# Mutating a helical minibinder against a Hydrogenophaga DUF4142 protein

A lone arginine stands out among the phenylalanines, leucines, lysines and small polar residues of a mostly helical site on the DUF4142 domain-containing protein from Hydrogenophaga. This protein was the target for a 70-residue minibinder.

Target sequence: MKPAPILAAALLALCFTAGAQAQGNAGKLDFQPPDLPAELKGLQSLQQIGGACDMLFNRTTKTLSQAYFKSTDSARAGTVFGWMRDLSARRHALDTAGLTGMGIAPADIPVIQQAFRAPNMSPAGMERAFKFCDDLGDSVTVAVKQALDASEWADYQAQVSKRTLKALMDNSPAEKKAN

Starting binder: MTKEEIYGKIGKKLFEVGQLEDPEDIVKGLRKVKKFAEEAYEEDKDIDPNLKINIEVLQDLIEEYEEEIE

This is the structural model for those sequences.
Amino acid sequence: MKPAPILAAALLALCFTAGAQAQGNAGKLDFQPPDLPAELKGLQSLQQIGGACDMLFNRTTKTLSQAYFKSTDSARAGTVFGWMRDLSARRHALDTAGLTGMGIAPADIPVIQQAFRAPNMSPAGMERAFKFCDDLGDSVTVAVKQALDASEWADYQAQVSKRTLKALMDNSPAEKKAN
Amino acid sequence: MTKEEIYGKIGKKLFEVGQLEDPEDIVKGLRKVKKFAEEAYEEDKDIDPNLKINIEVLQDLIEEYEEEIE
Repeated sequence: MKPAPILAAALLALCFTAGAQAQGNAGKLDFQPPDLPAELKGLQSLQQIGGACDMLFNRTTKTLSQAYFKSTDSARAGTVFGWMRDLSARRHALDTAGLTGMGIAPADIPVIQQAFRAPNMSPAGMERAFKFCDDLGDSVTVAVKQALDASEWADYQAQVSKRTLKALMDNSPAEKKAN
Repeated sequence: MTKEEIYGKIGKKLFEVGQLEDPEDIVKGLRKVKKFAEEAYEEDKDIDPNLKINIEVLQDLIEEYEEEIE
């Protein structure tokens, strides 16, 4: 089977309709999407690829929130805050590129989960999937920065910051945990 | 304070705000986080370029929750 270069071109054409703060003037961004790792080749659509990455980022955000809550050292907590901001930036990039703008469709969830199950997925495969998702988000971020003027870029960064602050509020442990 | 210590304290205060249900209490909590961030900014305006952006975002969040207070 041949790789799908037309799919990659379609990905580029779709990626900028969701950026409210990066609206119409981000119509075509010039970036190189990373190569899809073998473990994710079962994903057949932009929504499945974007959804898979968003699920990984969401899981990692929840894990980091738990580590943040348990931290007794303000400096360590601040380092974890930085990692949470990096994830928020990548999630915002996928949203801006139109890969996750409508959320993950219920029909896509089993397909994505199957890609992450053994024997298709291994610990080494998971590292490749994380790297692919990180690289995808980072590549879109670079392209957005190149396309925006300074004011538009500041607004984009404010949205990343807002997502980070809301993630901390939304993932706060329940007070009813009793202690 | 270091940049990491500032953000550690901001995040812990936001976790506390995240426990609250009443928009009036959330706004009061967010105002305290904003005041802390502003005090940190006044001590060292060059400590982190994102700190001023975070202060502005805290104000935006406050205004959003104020719309919920009737």

All structures and all shifts in binding described here came from computation, not from experiment. Each mutant was built on, and compared with, the best design so far, called the template. Mutations were always in the binder.

## K9E/I53H

Predicted binding was weaker with K9E/I53H. The pair reversed a charge on the binder's first helix and put a polar ring in place of a hydrophobic side chain on its third. Neither the starting design nor the mutant could be placed reliably on the target, so contacts could not explain the loss. The starting design remained the template.

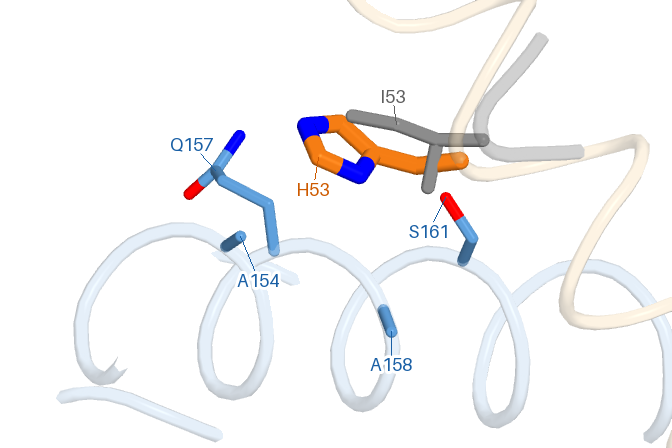
I53H, with the old side chain in gray, the new one in orange and target residues A154, Q157, A158 and S161 in blue. In every panel, a dashed line is a polar contact in that particular model; only those that persist from model to model count as bonds in the text.

## I26K

I26K had a large positive predicted effect and became the template. The binder now took up a well-defined position on the target, yet its new lysine, on helix 2, made no lasting contact there. The benefit may have been indirect: replacing a hydrophobic residue with a charged one can change how helices settle together or discourage a competing orientation.

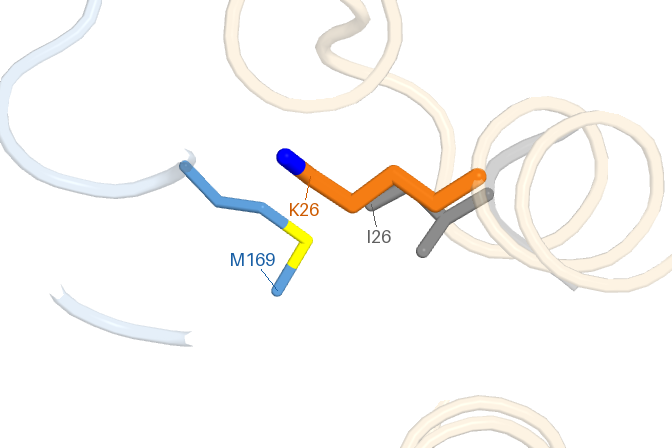
I26K, shown with target residue M169.

## K12W/E64K

With K12W/E64K, predicted affinity was far lower, and the pair was dropped. In the template, binder K12 lay against target Y68 and hydrogen-bonded to the backbone of target S71, while binder E64 formed a salt bridge with target K162. The mutant had no dependable binding geometry. Turning that salt bridge into a meeting of positive charges was a plausible cause, though the bulky tryptophan could also have contributed.

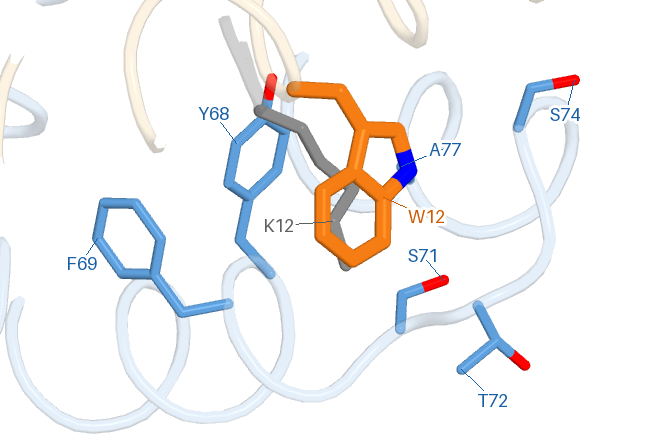
K12W near target residues Y68, F69, S71 and T72.

## F15Y/L61N

F15Y/L61N made predicted binding much weaker and was discarded. Binder F15 had rested on target F69 and S172, with a hydrogen bond from its backbone to that serine. Binder L61 had nestled against target K162, L165 and K166. After the change, the binder's placement became uncertain.

Leucine suits a surface made of another leucine and the hydrocarbon stems of lysines, which a polar asparagine would probably cover poorly. Its effect could not be separated from that of the added tyrosine hydroxyl.

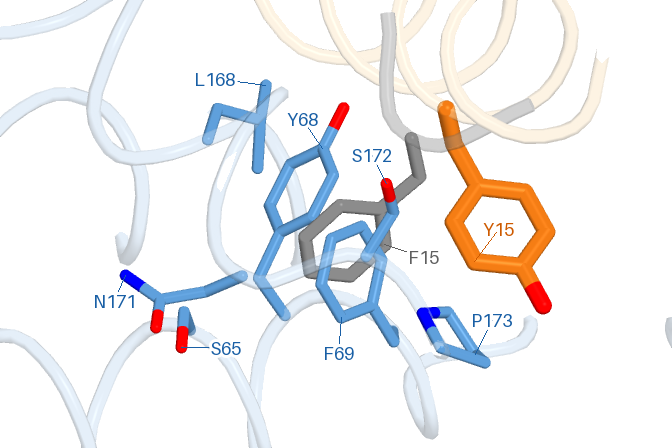
F15Y among target residues Y68, F69, L168 and S172.

## G8K

The predicted effect of G8K was strongly negative, so glycine stayed. The backbone of binder G8, in helix 1, had hydrogen-bonded to target Y68, whereas the mutant found no convincing fit. Having no side chain, glycine lets a helix approach another surface closely, and there was probably no room for a long lysine.

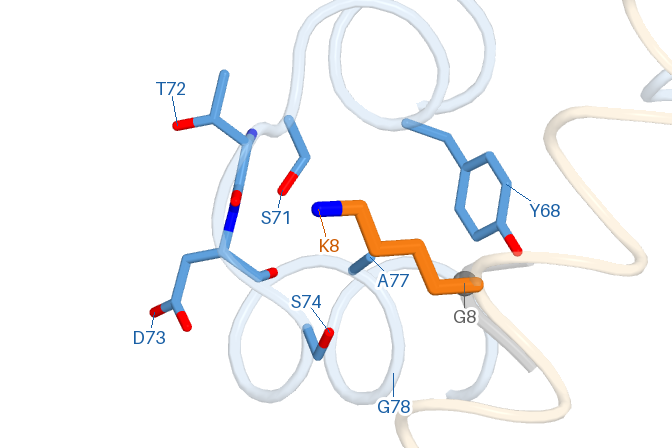
G8K with target residues Y68, S74, A77 and G78.

## Y7L

Y7L gave higher predicted affinity and was carried forward alongside I26K. On helix 1, the tyrosine had leaned on target F81 and made a backbone hydrogen bond to target Y68. Leucine kept the F81 contact without that bond, and binder K12 gained a hydrogen bond to the backbone of target T72. A smaller hydrophobic side chain may have let the helix seat more comfortably while still covering the target's aromatic ring.

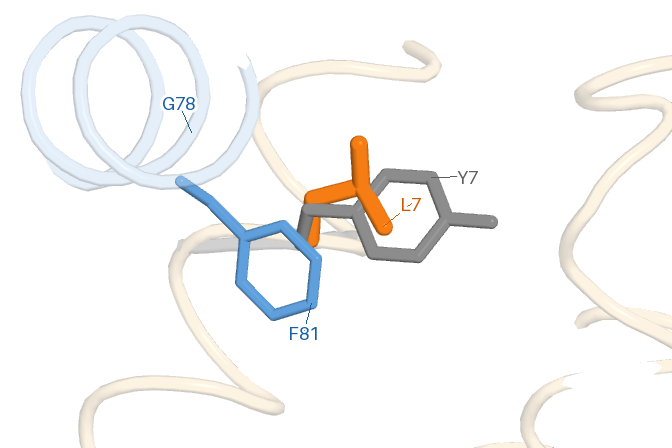
Y7L beside target residues G78 and F81.

## F15M

Predicted binding was essentially unchanged by F15M, and the template kept its phenylalanine. That ring had touched target F69, S172 and P173. The flexible methionine reached target S65, Y68, F69, L168 and S172, with a backbone hydrogen bond to S172. Meanwhile, binder K12 traded its bond to target T72 for contact with target Y68. The gains and losses may have offset one another.

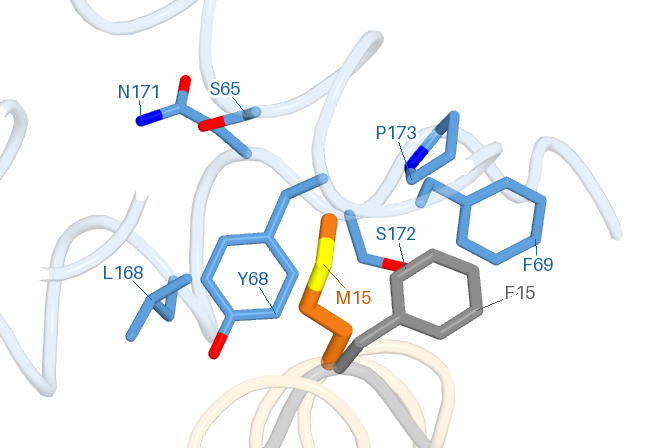
F15M amid target residues S65, Y68, F69, L168 and S172.

## N54D/D60E

Predicted binding was stronger with N54D/D60E, and both helix 3 mutations entered the template. Binder N54 had hydrogen-bonded to target S161. Aspartate, nearly identical in shape, preserved that bond and added a salt bridge to target R85, the site's arginine. R85 also gained a salt bridge from binder loop residue D48 and a contact with binder L7.

Binder D60 had lacked a consistent partner, and the longer E60 only grazed target K162. The contacts therefore suggested that charge pairing around R85 drove the gain, although neither mutation was tested alone.

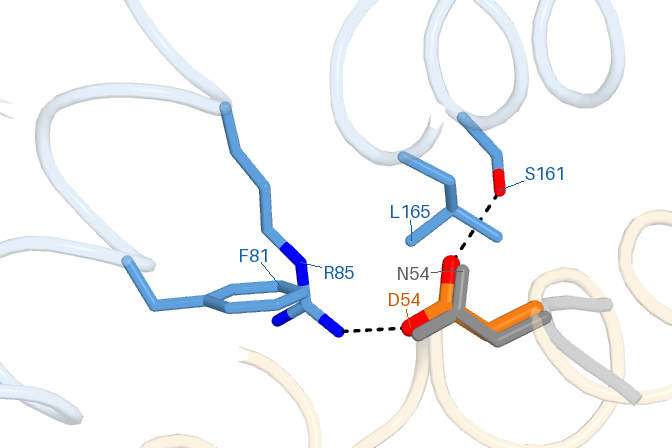
N54D with target residues F81, R85, S161 and L165.

## L51I

L51I was neutral in its predicted effect and was not kept. At this helix 3 position, leucine and isoleucine each just brushed target R85. Moving a side-chain branch presumably mattered little with so slight a contact.

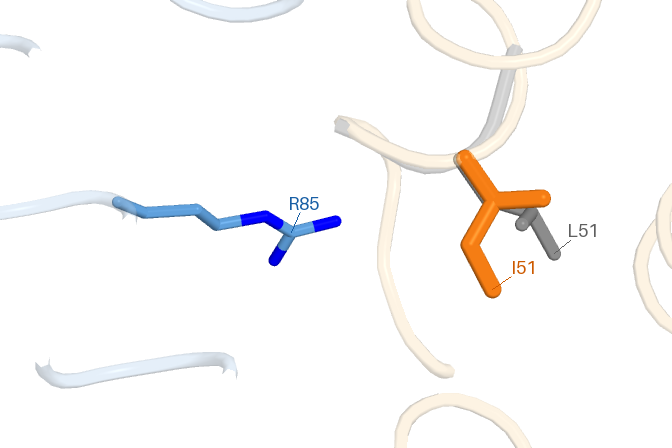
L51I next to target residue R85.

## L14I

Predicted affinity held steady with L14I, leaving the template as it was. Binder L14 sat on a hydrophobic patch formed by target L165, L168 and M169, and isoleucine retained only the leucine contacts. Target M169 also lost binder V17 but picked up binder Y65. The patch thus stayed covered, which may explain why the swap was tolerated.

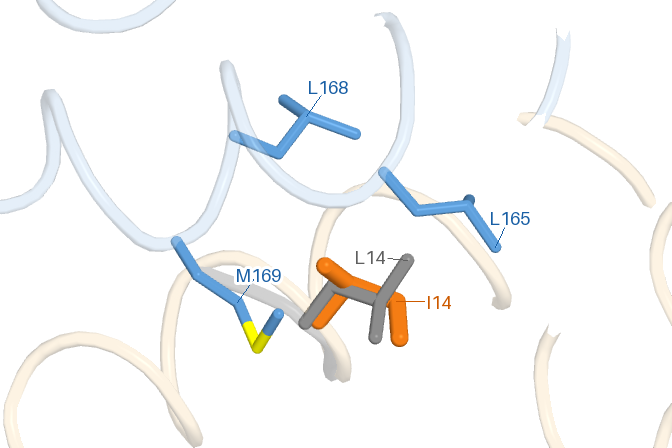
L14I facing target residues L165, L168 and M169.

## K12R

K12R left predicted binding about the same and was set aside. The lysine had lain along target F69 and A77 and hydrogen-bonded to the backbone of target T72, while arginine only skimmed target F69, K70 and S71. Target M169 again exchanged binder V17 for binder Y65. The lysine's particular contacts appeared to be dispensable.

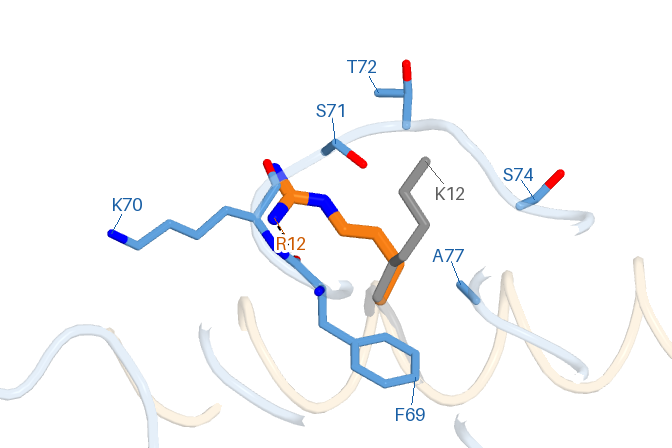
K12R near target residues F69, K70, S71, T72 and A77.

## K9M/N50K

No clear change in predicted affinity followed K9M/N50K, and neither mutation was retained. Methionine at binder position 9 made fuller contact with target S74 than lysine had. At binder position 50, both asparagine and lysine lay against target R85. Placing a positive charge beside arginine might have cancelled a small packing gain, or both mutations might simply have been neutral.

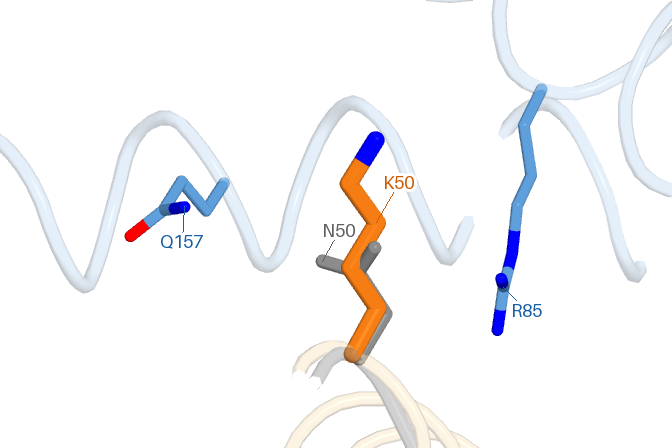
N50K alongside target residues R85 and Q157.

## K12F

The predicted effect of K12F was negligible, so lysine remained. Phenylalanine kept the contacts with target F69 and A77 and spread over target T72, D73 and S74, giving up the backbone hydrogen bond to T72. Broader packing may have compensated. Tolerance of this ring also cast more suspicion on E64K in the earlier K12W/E64K mutant, though tryptophan is larger and the template had since changed.

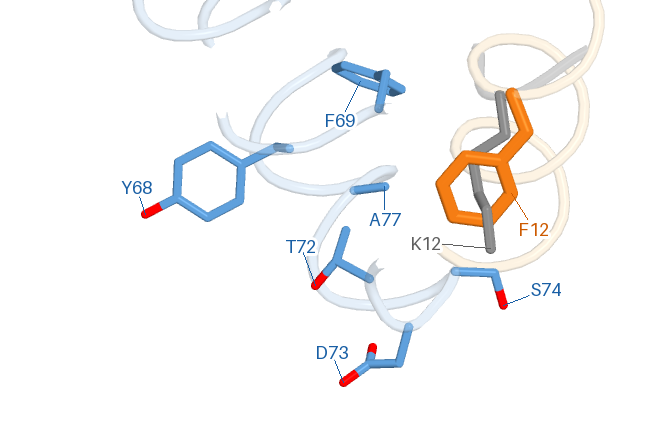
K12F with target residues F69, T72, D73, S74 and A77.

## F15W

F15W roughly matched the template in predicted binding and was not adopted. Like phenylalanine, tryptophan met target F69, K70 and S172. It also reached target P173 and hydrogen-bonded to the backbone of target S65, while the backbone bond to S172 disappeared. Together with F15M, this suggested room for various large hydrophobic side chains and made L61N the likelier, though unproven, problem in F15Y/L61N.

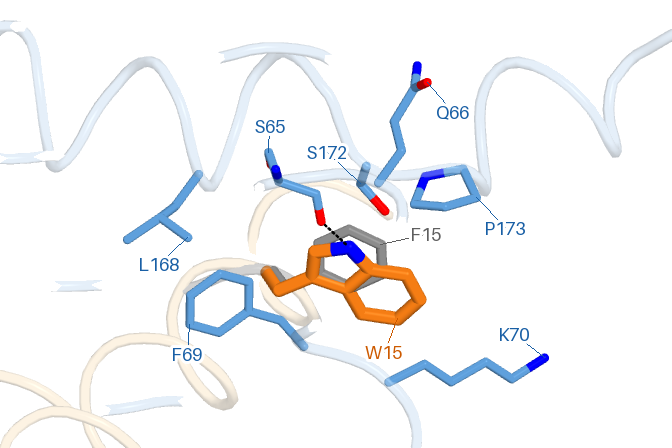
F15W among target residues S65, F69, K70, S172 and P173.

## E16D

With E16D, predicted affinity stayed level, and the template was unchanged. Neither acid at this helix 1 position engaged the target consistently, so shortening the side chain while keeping its charge probably left the interface undisturbed.

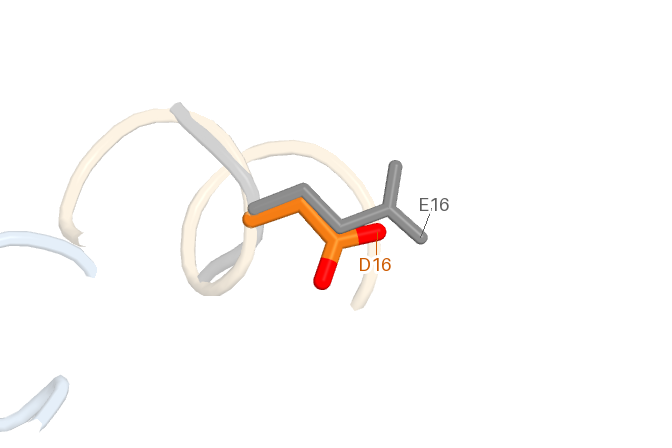
E16D, with no target residue near enough to be shown.

## Q19H

Q19H made no appreciable difference to predicted binding and was left out. Binder Q19 had only glanced off target S172, whereas histidine hydrogen-bonded to it. Binder K12 also gained hydrogen bonds to target S74 and the backbone of target S71. Such bonds may have brought little because polar groups must give up bonds to water to form them.

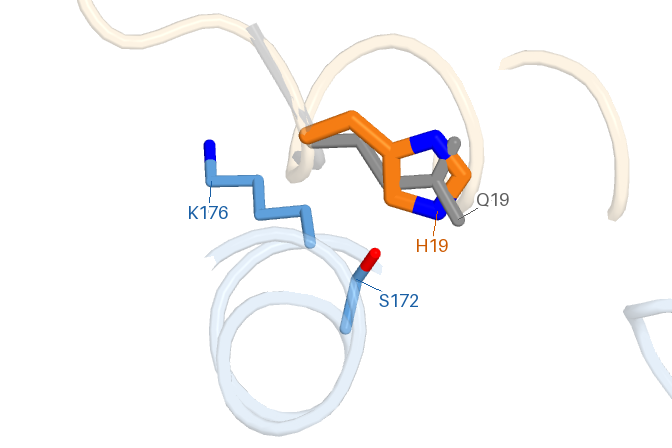
Q19H beside target residues S172 and K176.

## L30I

Predicted affinity was about the same for L30I, which was not carried forward. On helix 2, leucine had scarcely reached target M169, and isoleucine sat more firmly against it. Binder L14 and V17 already covered that methionine in the template, perhaps leaving little to gain.

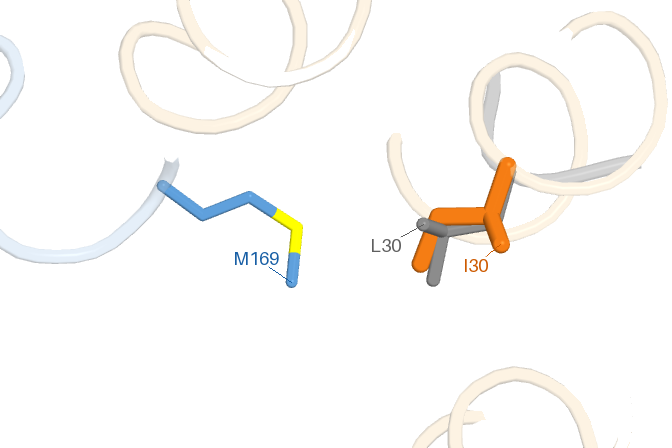
L30I near target residue M169.

## The best design: Y7L/I26K/N54D/D60E

The best design combined Y7L, I26K, N54D and D60E. Its predicted binding was far stronger than that of the starting binder, and its interface was modelled with confidence.

Final binder: MTKEEILGKIGKKLFEVGQLEDPEDKVKGLRKVKKFAEEAYEEDKDIDPNLKIDIEVLQELIEEYEEEIE

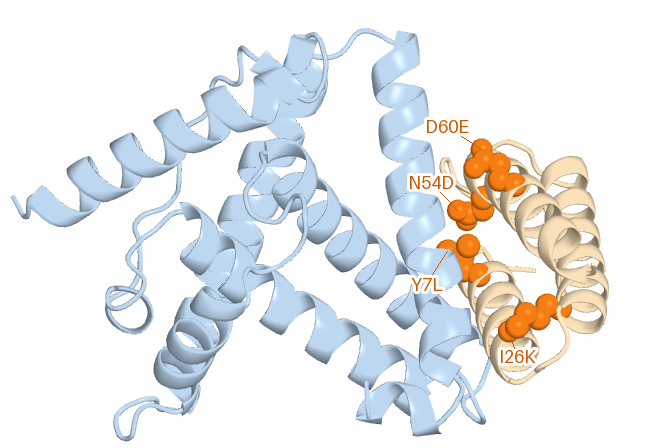
The whole final complex, with the target in pale blue, the binder in pale orange and the side chains that differ from the start as orange spheres.

## What this target wants from a binder

The predictions favored an interface carried by binder helices 1 and 3, with a hydrophobic center. Binder L7 and I10 covered target F81, with leucine preferred over tyrosine at position 7. Binder L14, V57, L58 and L61 gathered around target L165, and binder V17 met target M169. Near target F69, binder position 15 accepted phenylalanine, methionine or tryptophan, and position 12 accepted lysine, arginine or phenylalanine.

Around that center, the predictions favored acids facing the target's basic residues: binder D48 and D54 at target R85, and binder E64 at target K162. They also strongly preferred lysine to isoleucine at binder position 26, for reasons the contacts did not reveal.

The clearest thing to avoid was a long side chain in place of binder G8. Paired mutations also argued, less directly, against a polar residue at 61, a positive charge at 64 and the K9E/I53H combination. Swapping leucine for isoleucine or adding hydrogen bonds at the rim brought no predicted gain.